# Substitutions in a minibinder against A-type ATP synthase subunit F

The target is A-type ATP synthase subunit F from Candidatus Bathyarchaeota.

Target sequence: MGKIAIIAEEDLAGFFRVAGLRNAYGVKNAKEAEELLWKLIDRADISVIAITEGLAKDMMDAVREASQRLTPTVITIPGREGPLPEMAAPIMELVKRTVGMEIKL

Starting binder: PSKKELFEEVKKAIKERAKNAIKEMGEDVEELKKKTDSDYVKEIFDIIAVRAAEAEIAMAQRLIKEAKEEIKAM

All structures and binding changes here are computed predictions, not laboratory measurements.

## K15L

Does K15L reduce the binder's predicted affinity?

Prediction: No, it stays about the same. In the binder's first helix, Lys15 touches target Leu105, while leucine meets Glu102 instead. The exchange brings no clear advantage, so the starting design remains the running best.

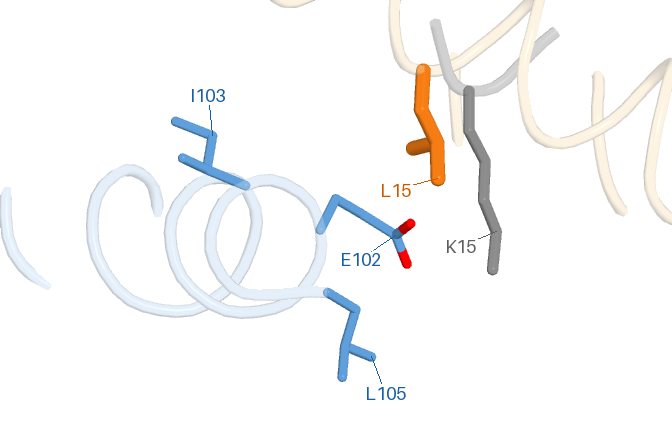
K15L beside target Glu102, Ile103 and Leu105, with the old side chain gray, the new one orange and target residues blue. Only one of the repeated predictions is pictured each time, with dashes for its possible hydrogen bonds; the discussion ignores those that don't recur across predictions.

## I57W

Can I make I57W without expecting to lose binding?

Prediction: Yes, binding should hold steady. In the second helix, binder Ile57 rests against target Thr98, whereas tryptophan reaches Ile103. The larger ring seems to fit without helping, and is not kept.

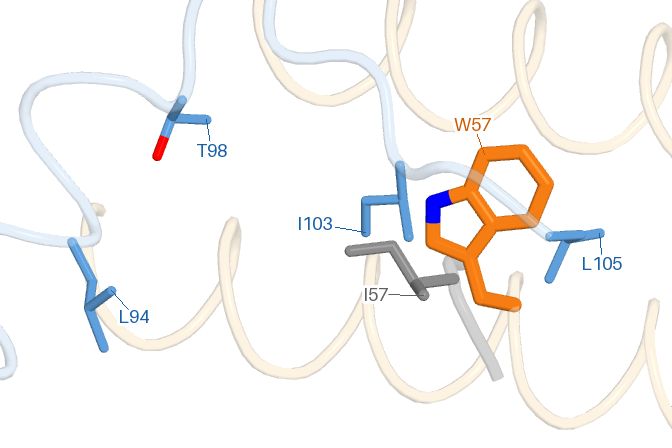
I57W with target Thr98 and Ile103.

## I44F

Is the I44F candidate predicted to bind more strongly than the running best?

Prediction: No, more weakly. Binder Ile44, in the second helix, contacts target Phe16 and Pro78. Phenylalanine keeps Phe16 but trades Pro78 for Gly82 and Pro83. Nearby, binder Ile48 loses target Ala50 and Ile77, suggesting that the ring disturbs its neighbor's fit.

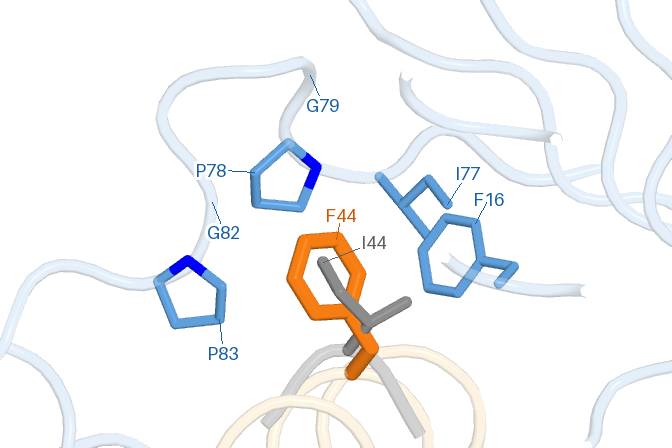
I44F with target Phe16, Pro78, Gly82 and Pro83.

## R17I+V29L

Is R17I+V29L tolerated without loss of modelled affinity?

Prediction: No, affinity is lost. Both substitutions lie in the first helix. Binder Leu29 reaches target Ile4 better than valine does, but Ile17 gives up arginine's contact with target Leu70. That loss may outweigh the gain, though the pair cannot separate them.

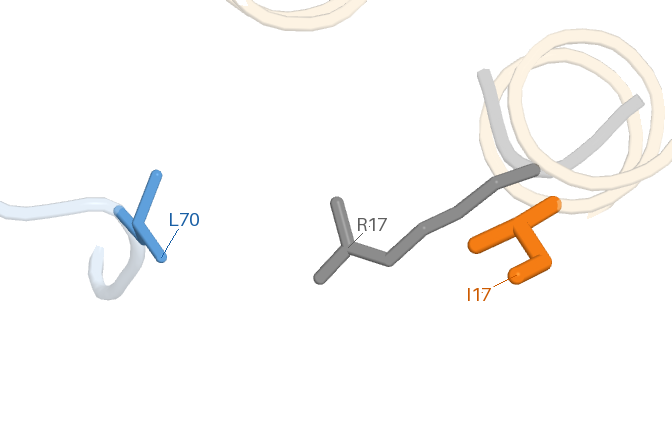
R17I with target Leu70.

## S38A+A55V

Is S38A+A55V expected to bind worse than the running best?

Prediction: Yes, far worse. The binder's loop residue Ser38 grazes target Phe15, while alanine finds no steady partner. In the second helix, binder Val55 presses against target Thr73, which Ala55 only brushes. The binder shifts and loses its hydrogen bond to target Ala19. Crowding by valine is plausible, but either substitution could be responsible.

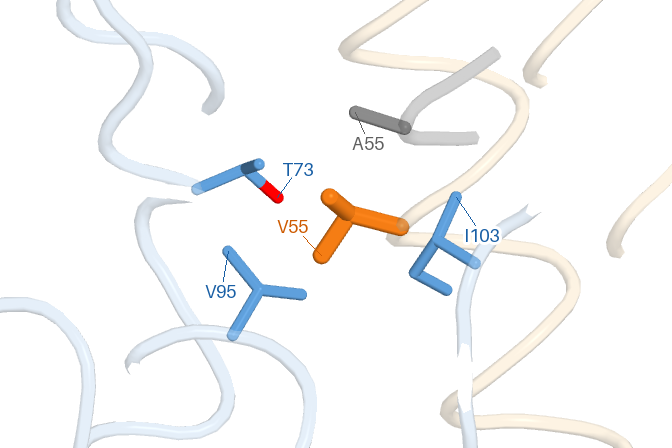
A55V with target Thr73, Val95 and Ile103, the old binder overlaid on the new pose.

## M59I

Does M59I lower the computed affinity?

Prediction: Yes, it lowers it. Binder Met59, in the second helix, lies against target Leu70. Isoleucine only skims that residue and neighboring Arg69, and the binder moves. A shorter, branched side chain may lack the reach this loop requires.

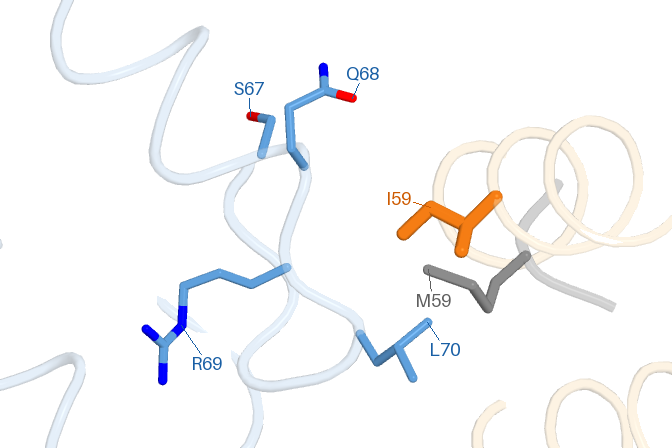
M59I with target Arg69 and Leu70.

## R51Q

Can I introduce R51Q and expect binding to hold?

Prediction: No, binding likely drops. From the second helix, binder Arg51 forms a salt bridge with target Glu53 and hydrogen bonds to Thr76. Glutamine retains only the contact with target Ile75, and the pose changes. Shorter and uncharged, it apparently cannot sustain that polar network.

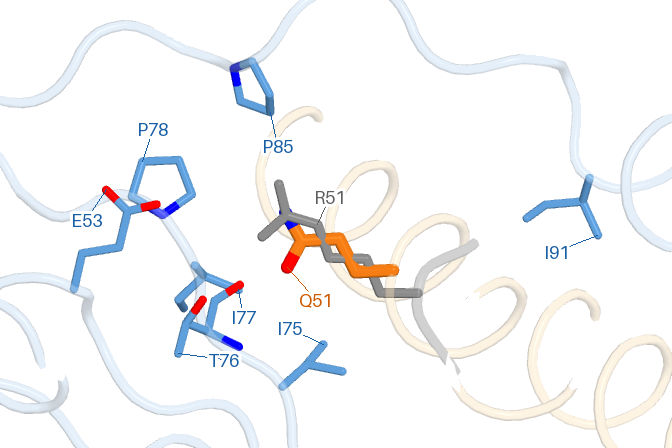
R51Q with target Glu53, Ile75 and Thr76.

## M59Y

Is M59Y a stronger predicted binder than the running best?

Prediction: No, much weaker. Tyrosine contacts target Leu70 just as methionine does, so the local contacts do not explain the drop. Farther away, binder Tyr40 loses target Phe15 and Phe16, hinting at a wider disturbance.

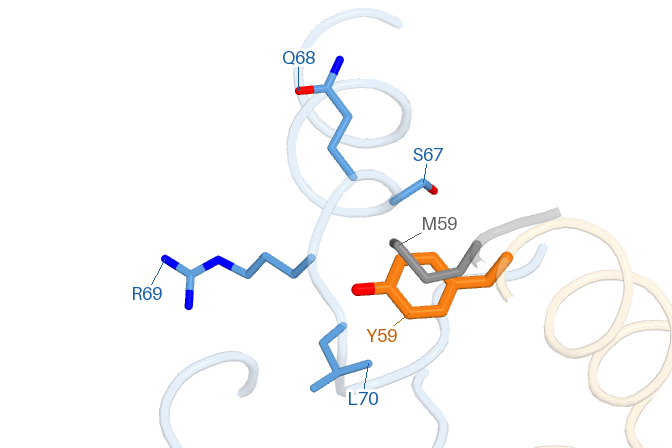
M59Y with target Gln68, Arg69 and Leu70.

## Y40M+R51V

Is Y40M+R51V tolerated with predicted affinity intact?

Prediction: No, the loss is large. Early in the second helix, binder Tyr40 touches target Phe15 and Phe16 and hydrogen bonds to the Gly79 backbone; methionine keeps only Phe15. Binder Val51 retains target Ile75 but loses arginine's bonds to Glu53 and Thr76. Both substitutions remove polar anchors, and both may contribute.

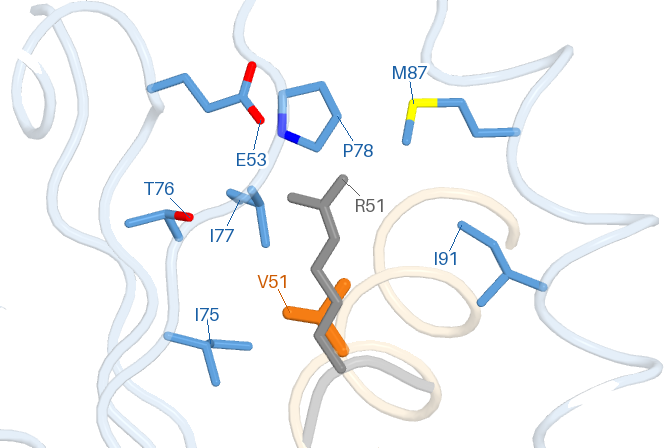
R51V with target Glu53, Ile75 and Thr76.

## I47V+V50L

Is I47V+V50L modelled as a worse binder than the running best?

Prediction: No, about equivalent. Along the second helix, binder Val47 preserves isoleucine's contact with target Pro78, while position 50 switches from target Ile91 to Leu94. The binder shifts but seems to accommodate these conservative hydrophobic swaps. Neither is kept.

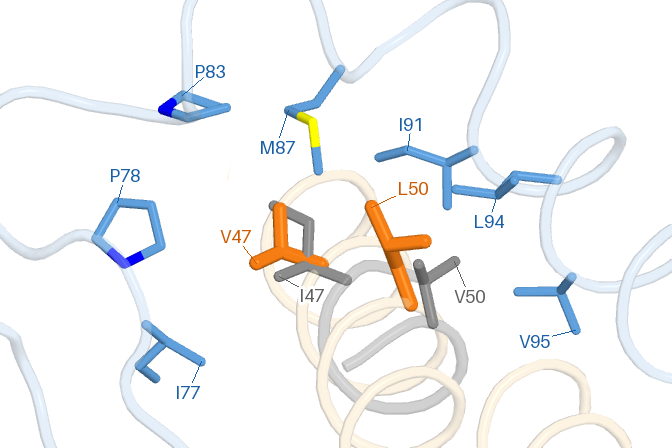
I47V+V50L with target Pro78, Ile91 and Leu94.

## I44A

Does I44A reduce predicted affinity?

Prediction: Yes, it reduces it. Alanine still touches target Phe16 but no longer reaches Pro78. Phenylalanine also loses that proline, so isoleucine's shape may be what bridges the two. The starting design is still the running best.

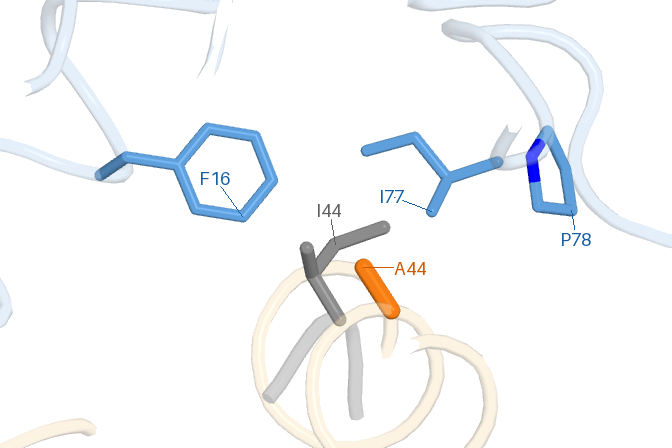
I44A with target Phe16, Ile77 and Pro78.

## M25I+D28I

Can I order M25I+D28I without expecting weaker binding?

Prediction: Yes, binding should improve. In the first helix, binder Met25 contacts target Ile4 and Val48, and isoleucine keeps only Val48. Binder Ile28, however, settles against target Gly2 and Ile4, where aspartate merely grazes Gly2. Replacing a charge beside this hydrophobic strand plausibly helps, although neither substitution is tested alone. The pair becomes the running best.

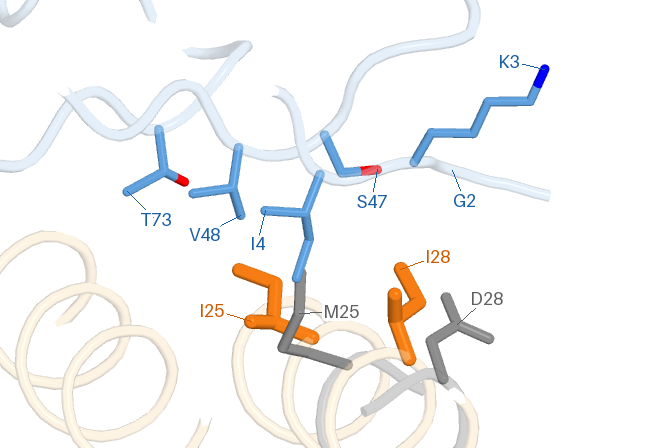
M25I+D28I with target Gly2, Ile4 and Val48.

## A21R

Is the A21R candidate expected to bind more strongly than the running best?

Prediction: Yes, more strongly. Binder Ala21, in the first helix, has no stable target contact. Arginine hydrogen bonds to target Thr73 and the Ser47 backbone, its length apparently bridging a gap that alanine leaves open. A21R joins the running best.

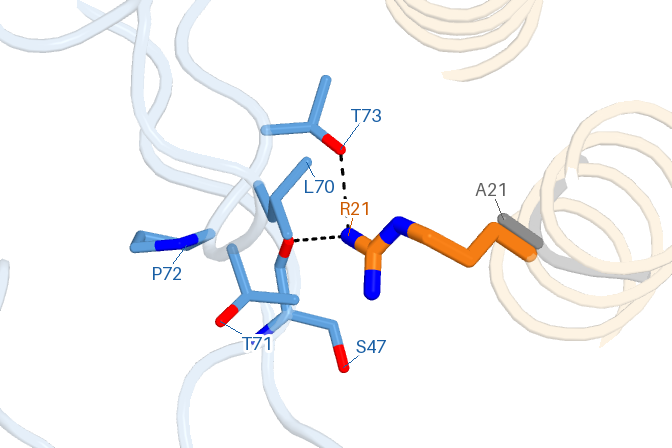
A21R with target Ser47 and Thr73.

## R17H

Is R17H tolerated without a predicted cost in affinity?

Prediction: No, affinity falls. In the running best, binder Arg17 lies along target Leu70 and hydrogen bonds to its backbone. Histidine does neither. Like isoleucine earlier, it is probably too short to engage this loop.

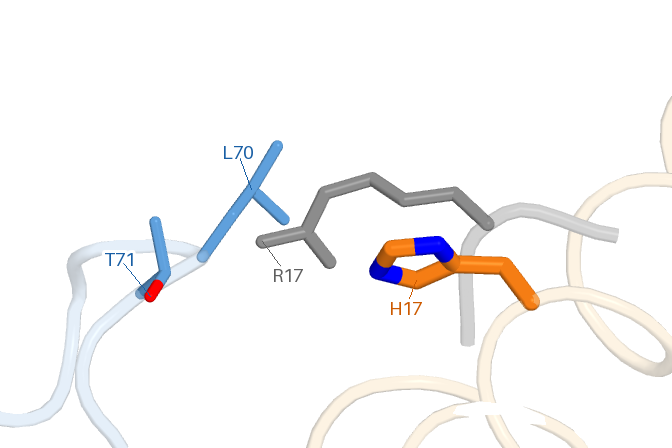
R17H with target Leu70 and Thr71.

## E31D

Is E31D predicted to bind worse than the running best?

Prediction: No, about the same. Binder Glu31, in the first helix, only brushes target Met1, and the shorter aspartate has no lasting contact. This marginal interaction seems to matter little, and glutamate stays.

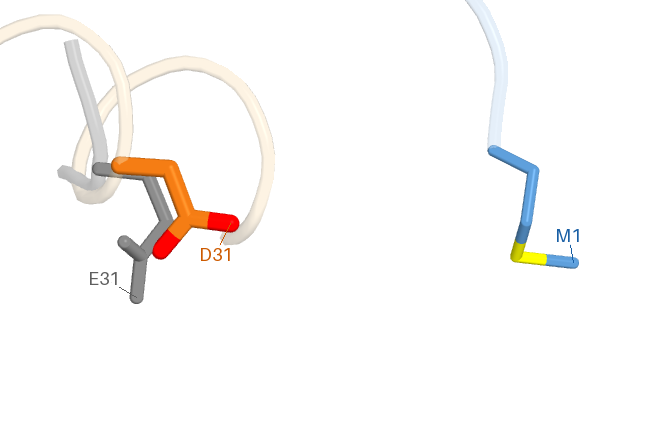
E31D with target Met1.

## I48V+M59Y

Does I48V+M59Y reduce modelled affinity?

Prediction: Yes, it does. In the second helix, binder Ile48 nestles among the target's hydrophobic strand residues. The smaller valine keeps target Ile4 and Ile75 but loses Ile6, Ala50 and Ile77. Binder Tyr59 gains hydrogen bonds to the backbones of target Gln68 and Leu70, while binder Arg62 loses its bond to the Gln68 backbone. Since M59Y alone fares badly in the starting design, valine cannot take all the blame.

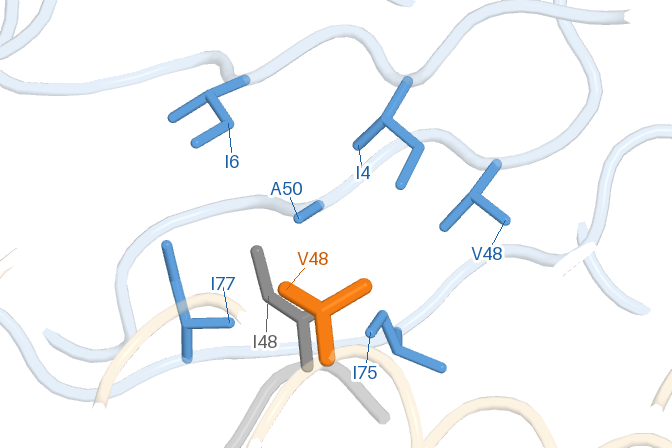
I48V with target Ile4, Ile6, Ala50, Ile75 and Ile77.

## R21Y+E43M

Can I make R21Y+E43M and expect to preserve binding?

Prediction: No, binding likely weakens. Binder Tyr21 keeps arginine's hydrogen-bond partners, target Ser47 and Thr73. In the second helix, binder Met43 meets target Pro83, whereas glutamate just skims Met87. These local contacts offer no clear explanation, though elsewhere binder Thr36 loses its bond to target Ala19 and binder Tyr40 loses target Phe16.

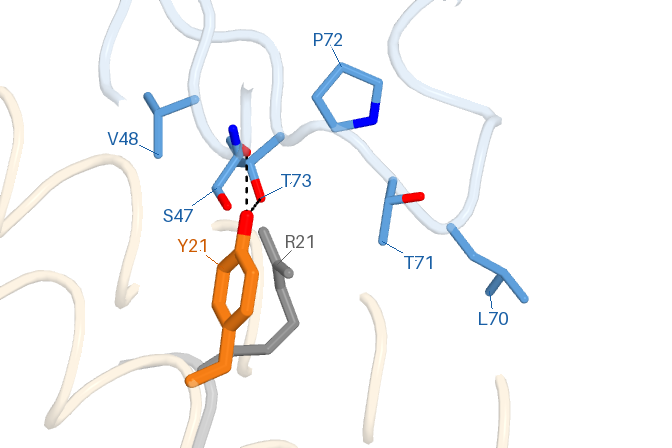
R21Y with target Ser47 and Thr73.

## F45L

Is F45L a stronger computed binder than the running best?

Prediction: Yes, stronger. Both side chains at this second-helix position contact target Leu21. With leucine, binder Val41, Glu43 and Ile47 gain contacts with target Leu21, Leu84 and Pro85, respectively. The smaller residue may let the helix settle more snugly, and it is carried forward.

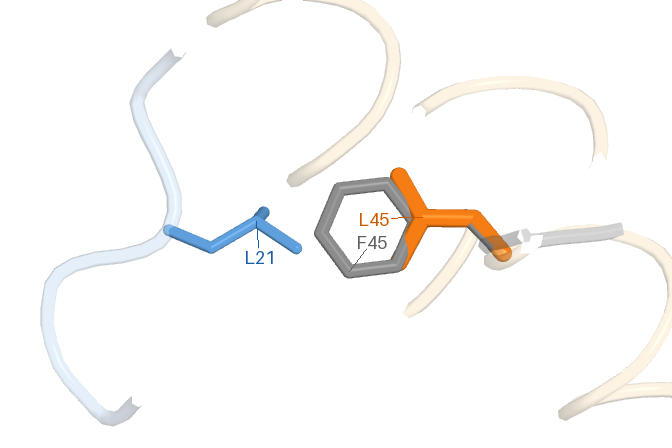
F45L with target Leu21.

## M25I+D28I+A21R+F45L

The overall best combines these substitutions. It is predicted to bind far better than the starting design, with a confidently modelled interface.

Final binder: PSKKELFEEVKKAIKERAKNRIKEIGEIVEELKKKTDSDYVKEILDIIAVRAAEAEIAMAQRLIKEAKEEIKAM

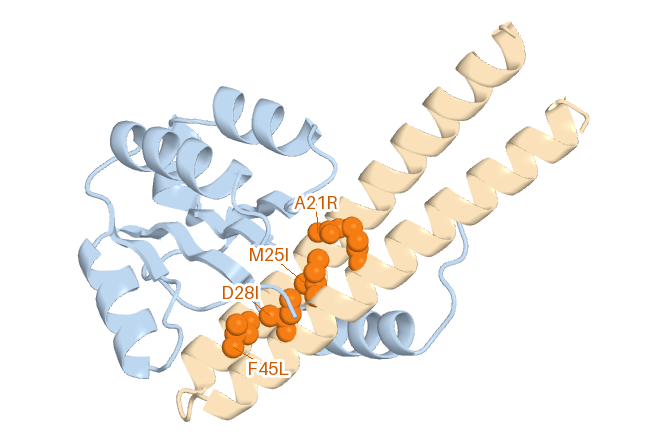
The final complex, with the target pale blue, the binder pale orange and side chains that differ from the start as orange spheres.

## What this target wants

The predictions favor a hydrophobic center of well-fitted side chains. Binder Ile48 covers the target's strands, with Ile25 and Ile28 alongside. Binder Tyr40 and the medium-sized Ile44 meet target Phe16, and leucine at binder position 45 suits target Leu21 better than phenylalanine does.

Around that center, the predictions favor reach: binder Arg51 for target Glu53 and Thr76, binder Arg21 for target Ser47 and Thr73, and binder Arg17 and the flexible Met59 for target Leu70.

In the binder, they argue against shortening Arg17 or Arg51, putting alanine or phenylalanine at 44, or putting isoleucine or tyrosine at 59. S38A+A55V and R21Y+E43M are disfavored as pairs. Positions 15, 31, 47, 50 and 57 accept the substitutions tried with little predicted effect.